# An antibody Fv against QueD, substitution by substitution

Our starting design was an antibody Fv that sat across helices, strands and loops of the putative 6-carboxy-5,6,7,8-tetrahydropterin synthase (QueD) from Pyrococcus abyssi. Every structure and outcome here was computed, not measured.

The target: MKRVVSIKRRIYWTKEFDSSHFLELEYESKCRRLHGHTYRVEVEIEGEPNEHGMIFDFNHLSELIKTLDHKVIVSEKWVRYEEGYVLIEKNDKLLKLPRSEVVVIDKPNVTAEYIAEWISERILENAGENVREIRVRVWEDPRSYAEITLTLKPQGS

The starting design: VH: QVQLVESGGGVVQPGRSLRLSCTASGFTFSSYRMHWVRQAPAKGLEWVATISYDGSNKQYADSVKGRFTFSRDNSQDTLYLQLNSLRPEDTAVYYCAKEYYSGEWYFDYWGQGTMVTVSS VL: AIRMTQSPSSFSASTGDRVTITCRASQGISSYVAWYQQKSGKAPKFLIYKASTLQSGVPSRFSGSGSGTDFTLTINSLQSEDFATYYCQQYYSYPLTFGQGTRVEIT

Predicted complex (target, then binder):
Amino acid sequence: MKRVVSIKRRIYWTKEFDSSHFLELEYESKCRRLHGHTYRVEVEIEGEPNEHGMIFDFNHLSELIKTLDHKVIVSEKWVRYEEGYVLIEKNDKLLKLPRSEVVVIDKPNVTAEYIAEWISERILENAGENVREIRVRVWEDPRSYAEITLTLKPQGS
Amino acid sequence: QVQLVESGGGVVQPGRSLRLSCTASGFTFSSYRMHWVRQAPAKGLEWVATISYDGSNKQYADSVKGRFTFSRDNSQDTLYLQLNSLRPEDTAVYYCAKEYYSGEWYFDYWGQGTMVTVSS
Amino acid sequence: AIRMTQSPSSFSASTGDRVTITCRASQGISSYVAWYQQKSGKAPKFLIYKASTLQSGVPSRFSGSGSGTDFTLTINSLQSEDFATYYCQQYYSYPLTFGQGTRVEIT
Repeated sequence: MKRVVSIKRRIYWTKEFDSSHFLELEYESKCRRLHGHTYRVEVEIEGEPNEHGMIFDFNHLSELIKTLDHKVIVSEKWVRYEEGYVLIEKNDKLLKLPRSEVVVIDKPNVTAEYIAEWISERILENAGENVREIRVRVWEDPRSYAEITLTLKPQGS
Repeated sequence: QVQLVESGGGVVQPGRSLRLSCTASGFTFSSYRMHWVRQAPAKGLEWVATISYDGSNKQYADSVKGRFTFSRDNSQDTLYLQLNSLRPEDTAVYYCAKEYYSGEWYFDYWGQGTMVTVSS
Repeated sequence: AIRMTQSPSSFSASTGDRVTITCRASQGISSYVAWYQQKSGKAPKFLIYKASTLQSGVPSRFSGSGSGTDFTLTINSLQSEDFATYYCQQYYSYPLTFGQGTRVEIT
């Protein structure tokens, strides 16, 4: 008589990255100033092993987070481009930075919630039909995080 | 996984209009900058237009500016390209293309294209 | 607009050959170059970004190099599925522009 009823498989991955940003807010806050965090990203992916025995390739996660590390993260809404440079204009700031030092995200602000969404979306586009759930947590300090959970369309068994 | 499917091409006379569509699946469409790129018969690739994730910012090649209008409907995961005042030199296969992420303006996924022929 | 000039326009090769395609920009563009493969009647397929970084799933026989104005795509040991037209594309500034293409044909 078997004692196992079902098997759920999950992988966990984590990485820190250092980035600078600021928030667009209608009210006064120190978060409107350019400042930095050591972010921690936690990724959980539930699914079945693919033909290589993996639910998701950790190298994809590592390469994705590398694109954020040691960068200034800004909203697409705040930027203009001049050959080789990104011009950032918002909150009475005017910054001109080399393009390689900036990550422009397609979100209206650069909150932990939007960073987590941005990461989850890039994981999703590389997820096979074997993946059922993607969970991303972004910690902007040791005490607080934002979490995005993507529940994917069920696959046939 | 990522799929882009263009439609709306056809044969039309100079001066006429067409509306191209591109439906997307397999990614969070509303979070990506999208493009149109065209290819005349037996010719190279030409970038045509770019639209921001929310549709608020658009850029056009000089050859089509003022005649083409790019839009998106994020509720239906669909791009549109309105082609007005068509000229014979607009004859091409039109591809929609997905940008990898903002600030990196290369195209990691392409549709199969829709043919537009402009002739008398 | 930044002009991208590919050479050669075409050449013939056999399976197993080492193929080199060059692309020259009309001004310095750092490493903002992508490469695409297009087979007849098909959409372009993305191969390389940042001049030298292979997209996931692209065979390791493909490599890219260069910075500034001169860029190279190399296929180290040509396979039967590699007969196609190859395009470089600059993404340094708008308007985005492509090379005219290099057709690799079977001998």

We'll number residues sequentially along each chain, without an antibody scheme. Heavy-chain CDR-H1 lay against the target helix carrying E121, R122 and E125, while CDR-H2 faced target E76 and K77. Heavy-chain CDR-H3 stretched from target W118 to Y81 and R99, and the light chain also met that arginine.

## Heavy-chain N57K

Computed binding went up with this CDR-H2 substitution. The asparagine had only grazed target E76. The longer, positive lysine packed against it, formed a salt bridge, and hydrogen-bonded to the backbones of target E76 and V79, which plausibly explained the gain. This variant became the baseline.

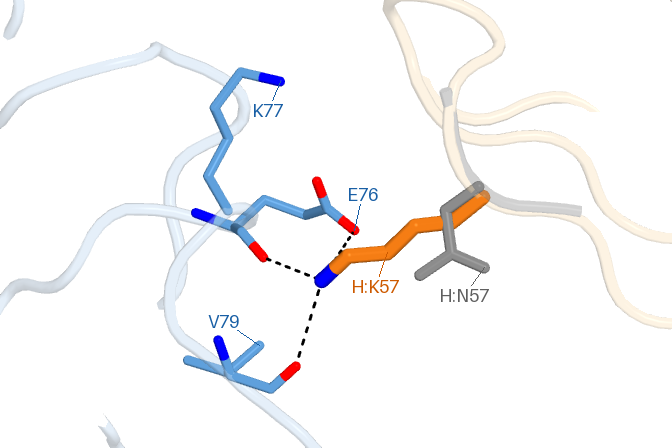
Heavy-chain N57K beside target E76, K77 and V79, with the old side chain gray, the new one orange and target residues blue. The close-ups each come from a single predicted structure, whose polar contacts are dashed; the description keeps to bonds found in a majority of the models.

## Heavy-chain K57N/E99V/Y100H

This variant came out far behind in the prediction, and could not be placed reliably on the target. It gave up the lysine's salt bridge and altered two CDR-H3 residues. Heavy-chain E99 had sat near the like-charged target D106, and heavy-chain Y100 had lacked a steady partner, so contacts did not explain so large a fall.

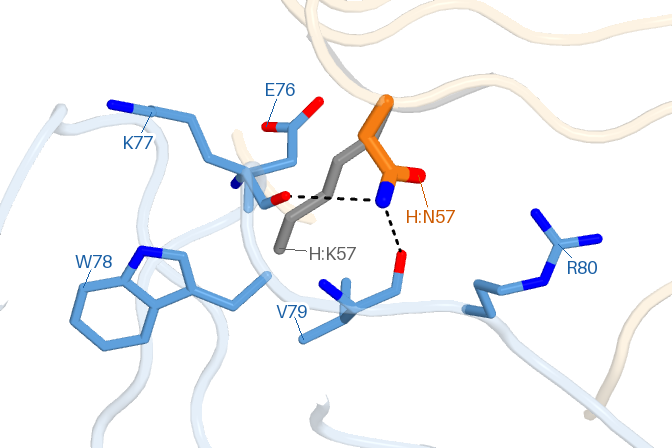
Heavy-chain K57N near target E76 through R80, with the old binder laid onto the new pose.

## Heavy-chain T50Y/K57N/E99V

Here the modelled interface deteriorated. In CDR-H2, the bulky tyrosine merely brushed target Y81, where threonine had made no lasting contact. Valine removed the negative charge near target D106, but the lysine's bonds were gone, and heavy-chain Y101 left target H60 and L64. We cannot blame any one substitution.

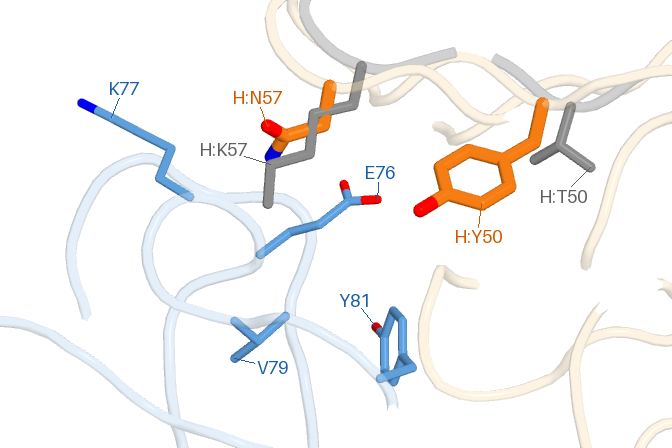
Heavy-chain T50Y/K57N with target E76, K77, V79 and Y81.

## Heavy-chain K57N/E99V/G103D

The prediction put this variant about level with the baseline, which stayed. Where the CDR-H3 glycine had made no steady contact, aspartate rested on target Y81 and V104 and made hydrogen bonds involving backbone atoms with target R99 and V104. These may have offset the lost lysine, since neither the asparagine nor the valine engaged the target.

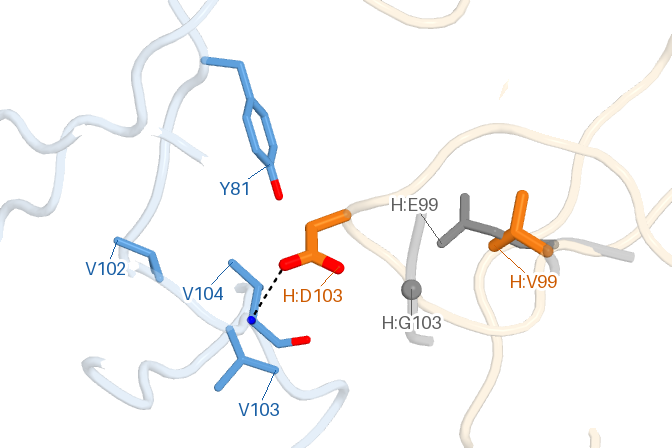
Heavy-chain E99V/G103D with target Y81 and V102 through V104, the old binder overlaid on the new pose.

## Heavy-chain K57N/E99V/Y106F

Computed binding went down slightly. Heavy-chain position 106, in CDR-H3, had no steady partner with or without its hydroxyl. The bridge to target E76 was again missing, and a backbone hydrogen bond to target R122 passed from heavy-chain Y101 to Y100. The lysine's loss may simply have gone uncompensated.

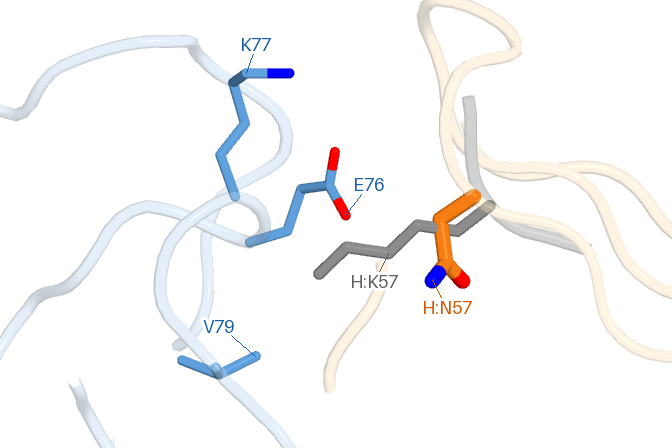
Heavy-chain K57N beside target E76, K77 and V79.

## Heavy-chain S56D/K57N/E99V

This combination came out slightly ahead in the prediction. The CDR-H2 serine had scarcely reached target K77, whereas aspartate formed a salt bridge with it, so the loop traded its lysine's bridge to target E76 for one next door. Valine made no steady contact, but may have eased repulsion from target D106. The new baseline was the starting design plus heavy-chain S56D/E99V.

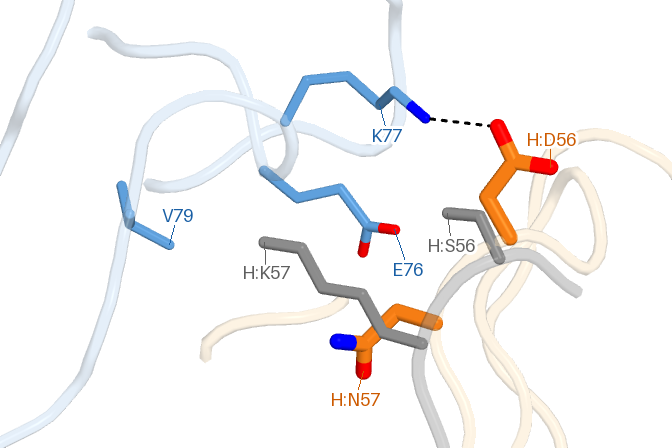
Heavy-chain S56D/K57N with target E76, K77 and V79.

## Heavy-chain D56S/E104T

With this pair, computed binding went down. The salt bridge to target K77 became a serine hydrogen bond, and threonine lost the CDR-H3 glutamate's faint contact with target R99. That glutamate may have attracted the arginine at a distance, though its substitution was not tested alone.

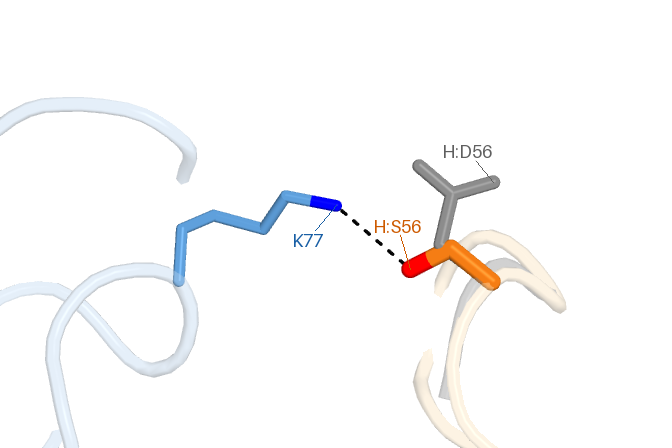
Heavy-chain D56S beside target K77.

## Heavy-chain Y53W/D56S

Computed binding was essentially unchanged. In CDR-H2, tryptophan kept the tyrosine's packing on target E76, K77, D106 and K107, extended it to P108, and hydrogen-bonded to E76. Serine again replaced a salt bridge with a hydrogen bond. Neither substitution was carried forward.

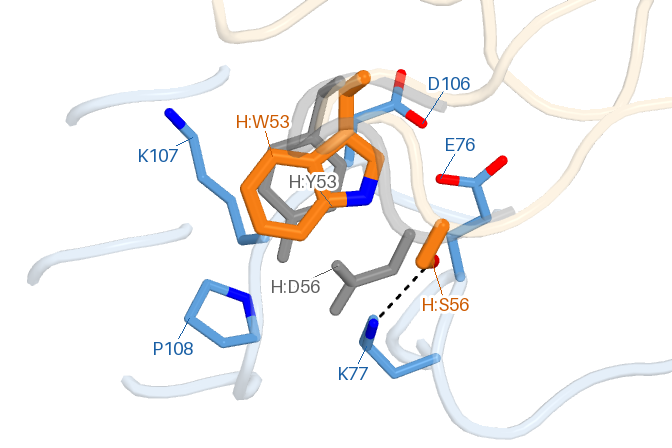
Heavy-chain Y53W/D56S among target E76, K77, D106, K107 and P108.

## Heavy-chain D56S/W105S

The modelled interface deteriorated sharply, leaving no dependable pose. In CDR-H3, heavy-chain W105 had lain against target Y81 and R99. An indole offers a broad face to both an aromatic ring and an arginine, which serine cannot do. Since other variants had stayed docked with heavy-chain D56S, losing the tryptophan was the likelier cause.

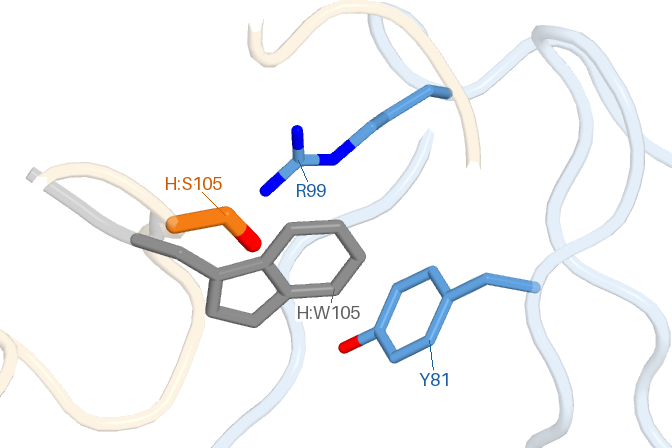
Heavy-chain W105S with target Y81 and R99.

## Heavy-chain D56S/Y106A

This variant roughly tied in the prediction, and the baseline stood. Serine hydrogen-bonded to target K77 in place of the bridge, and neither tyrosine nor alanine at heavy-chain position 106 held a target contact. So this ring, right beside the tryptophan, appeared dispensable.

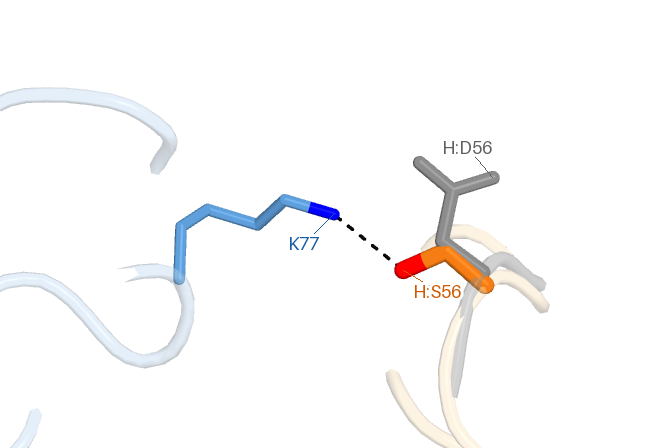
Heavy-chain D56S facing target K77.

## Heavy-chain D56S with light-chain Y94W

Computed binding held about steady, so the baseline remained. In CDR-L3, tryptophan found no lasting partner, just as tyrosine had found none, and the serine made its familiar hydrogen bond to target K77. Extra aromatic surface apparently offered little there.

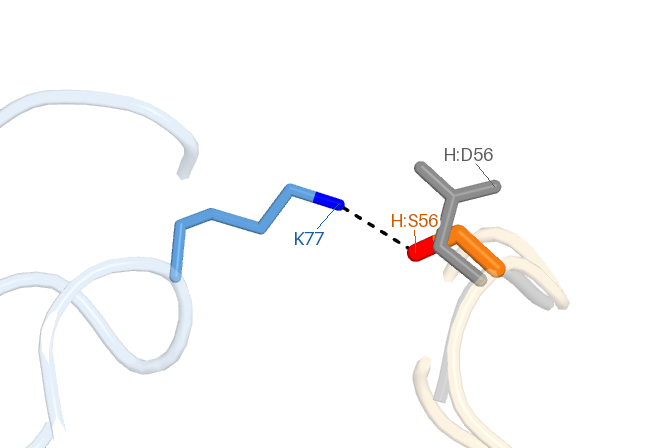
Heavy-chain D56S next to target K77.

## Heavy-chain G103D/D108N with light-chain Y32D

The modelled interface improved. Heavy-chain D103 kept the glycine's backbone hydrogen bond to target R99, adding packing on target Y81 and V104 and a hydrogen bond to the V104 backbone. Heavy-chain N108, also in CDR-H3, turned a like-charge encounter with target E125 into a hydrogen bond. In CDR-L1, light-chain D32 replaced tyrosine packing on target R99 with a salt bridge.

Each change made chemical sense, but they arrived together, so we cannot divide the credit. All three entered the baseline.

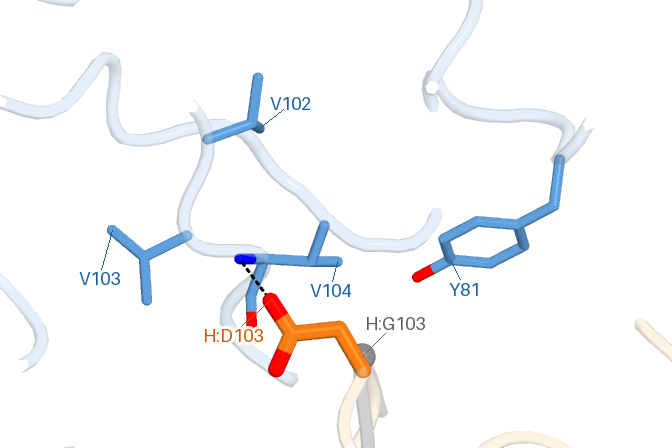
Heavy-chain G103D with target Y81 and V102 through V104.

## Heavy-chain T28L

The prediction hardly moved. This CDR-H1 threonine had rested on target E121, and leucine reached target L124 as well. The added hydrophobic contact was perhaps too peripheral to matter, and the baseline kept threonine.

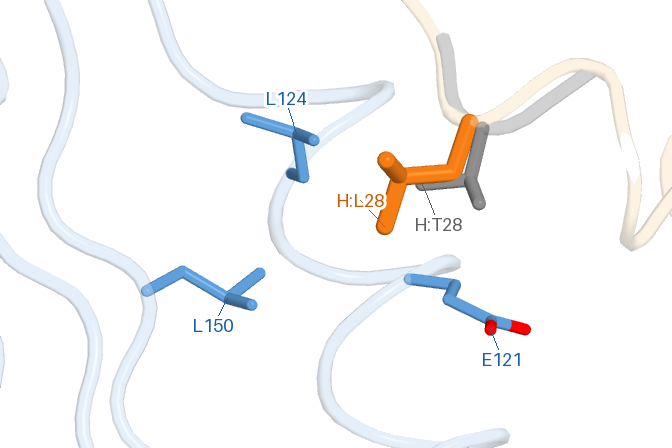
Heavy-chain T28L with target E121, L124 and L150.

## Heavy-chain S52R with light-chain Q27Y

This pair came out behind in the prediction. The CDR-L1 tyrosine retained glutamine's hydrogen bond to target E83 and added packing. In CDR-H2, arginine pressed against target E76 and K77, where serine had only skimmed E76. But target K77 lost both its packing with heavy-chain Y53 and its bridge to heavy-chain D54, suggesting that the arginine displaced useful neighbours.

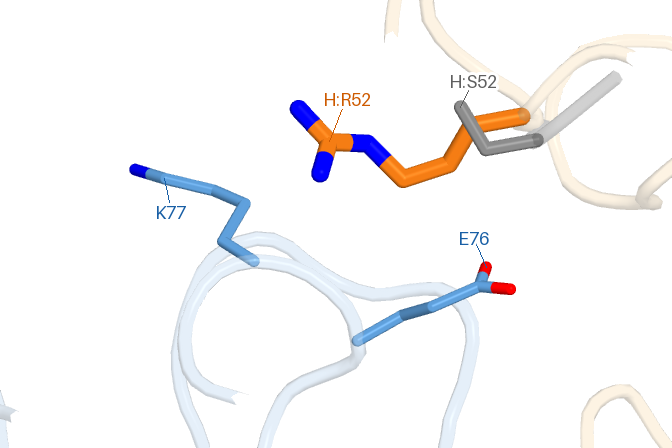
Heavy-chain S52R beside target E76 and K77.

## The design carrying heavy-chain S56D/E99V/G103D/D108N and light-chain Y32D

These substitutions gave the best design overall, which was confidently placed and came out far ahead of the start in the prediction.

Its sequence: VH: QVQLVESGGGVVQPGRSLRLSCTASGFTFSSYRMHWVRQAPAKGLEWVATISYDGDNKQYADSVKGRFTFSRDNSQDTLYLQLNSLRPEDTAVYYCAKVYYSDEWYFNYWGQGTMVTVSS VL: AIRMTQSPSSFSASTGDRVTITCRASQGISSDVAWYQQKSGKAPKFLIYKASTLQSGVPSRFSGSGSGTDFTLTINSLQSEDFATYYCQQYYSYPLTFGQGTRVEIT

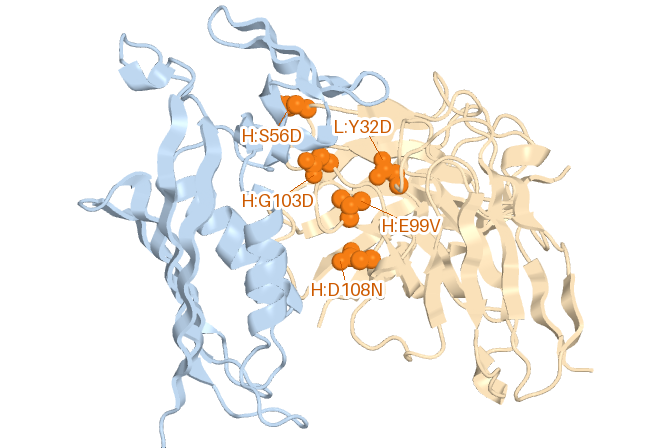
The whole final complex, with the target pale blue, the binder pale orange and side chains that differ from the start as orange spheres.

So what did this target want? The predictions favored acidic partners for its basic residues: heavy-chain D54 and D56 at target K77, though the latter's advantage over serine seemed small, and light-chain D32 at target R99. Near its acids they favored positive or neutral side chains: heavy-chain R33 at target E76, heavy-chain K98 and N108 at target E125, and heavy-chain V99 in place of an acid near target D106.

They also favored aromatic packing, most clearly heavy-chain W105 on target Y81 and R99, with heavy-chain D103 bonding to the target backbone nearby. Heavy-chain Y101 covered target L64, T67 and W118, and heavy-chain position 53 accepted either large ring tried. Heavy-chain Y100 ended up against target R122, E125 and N126, and the only variant replacing it lost its pose.

The predictions argued against shrinking heavy-chain W105 and, more tentatively, against replacing heavy-chain Y100 or E104 or crowding heavy-chain positions 50 and 52 with bulky side chains.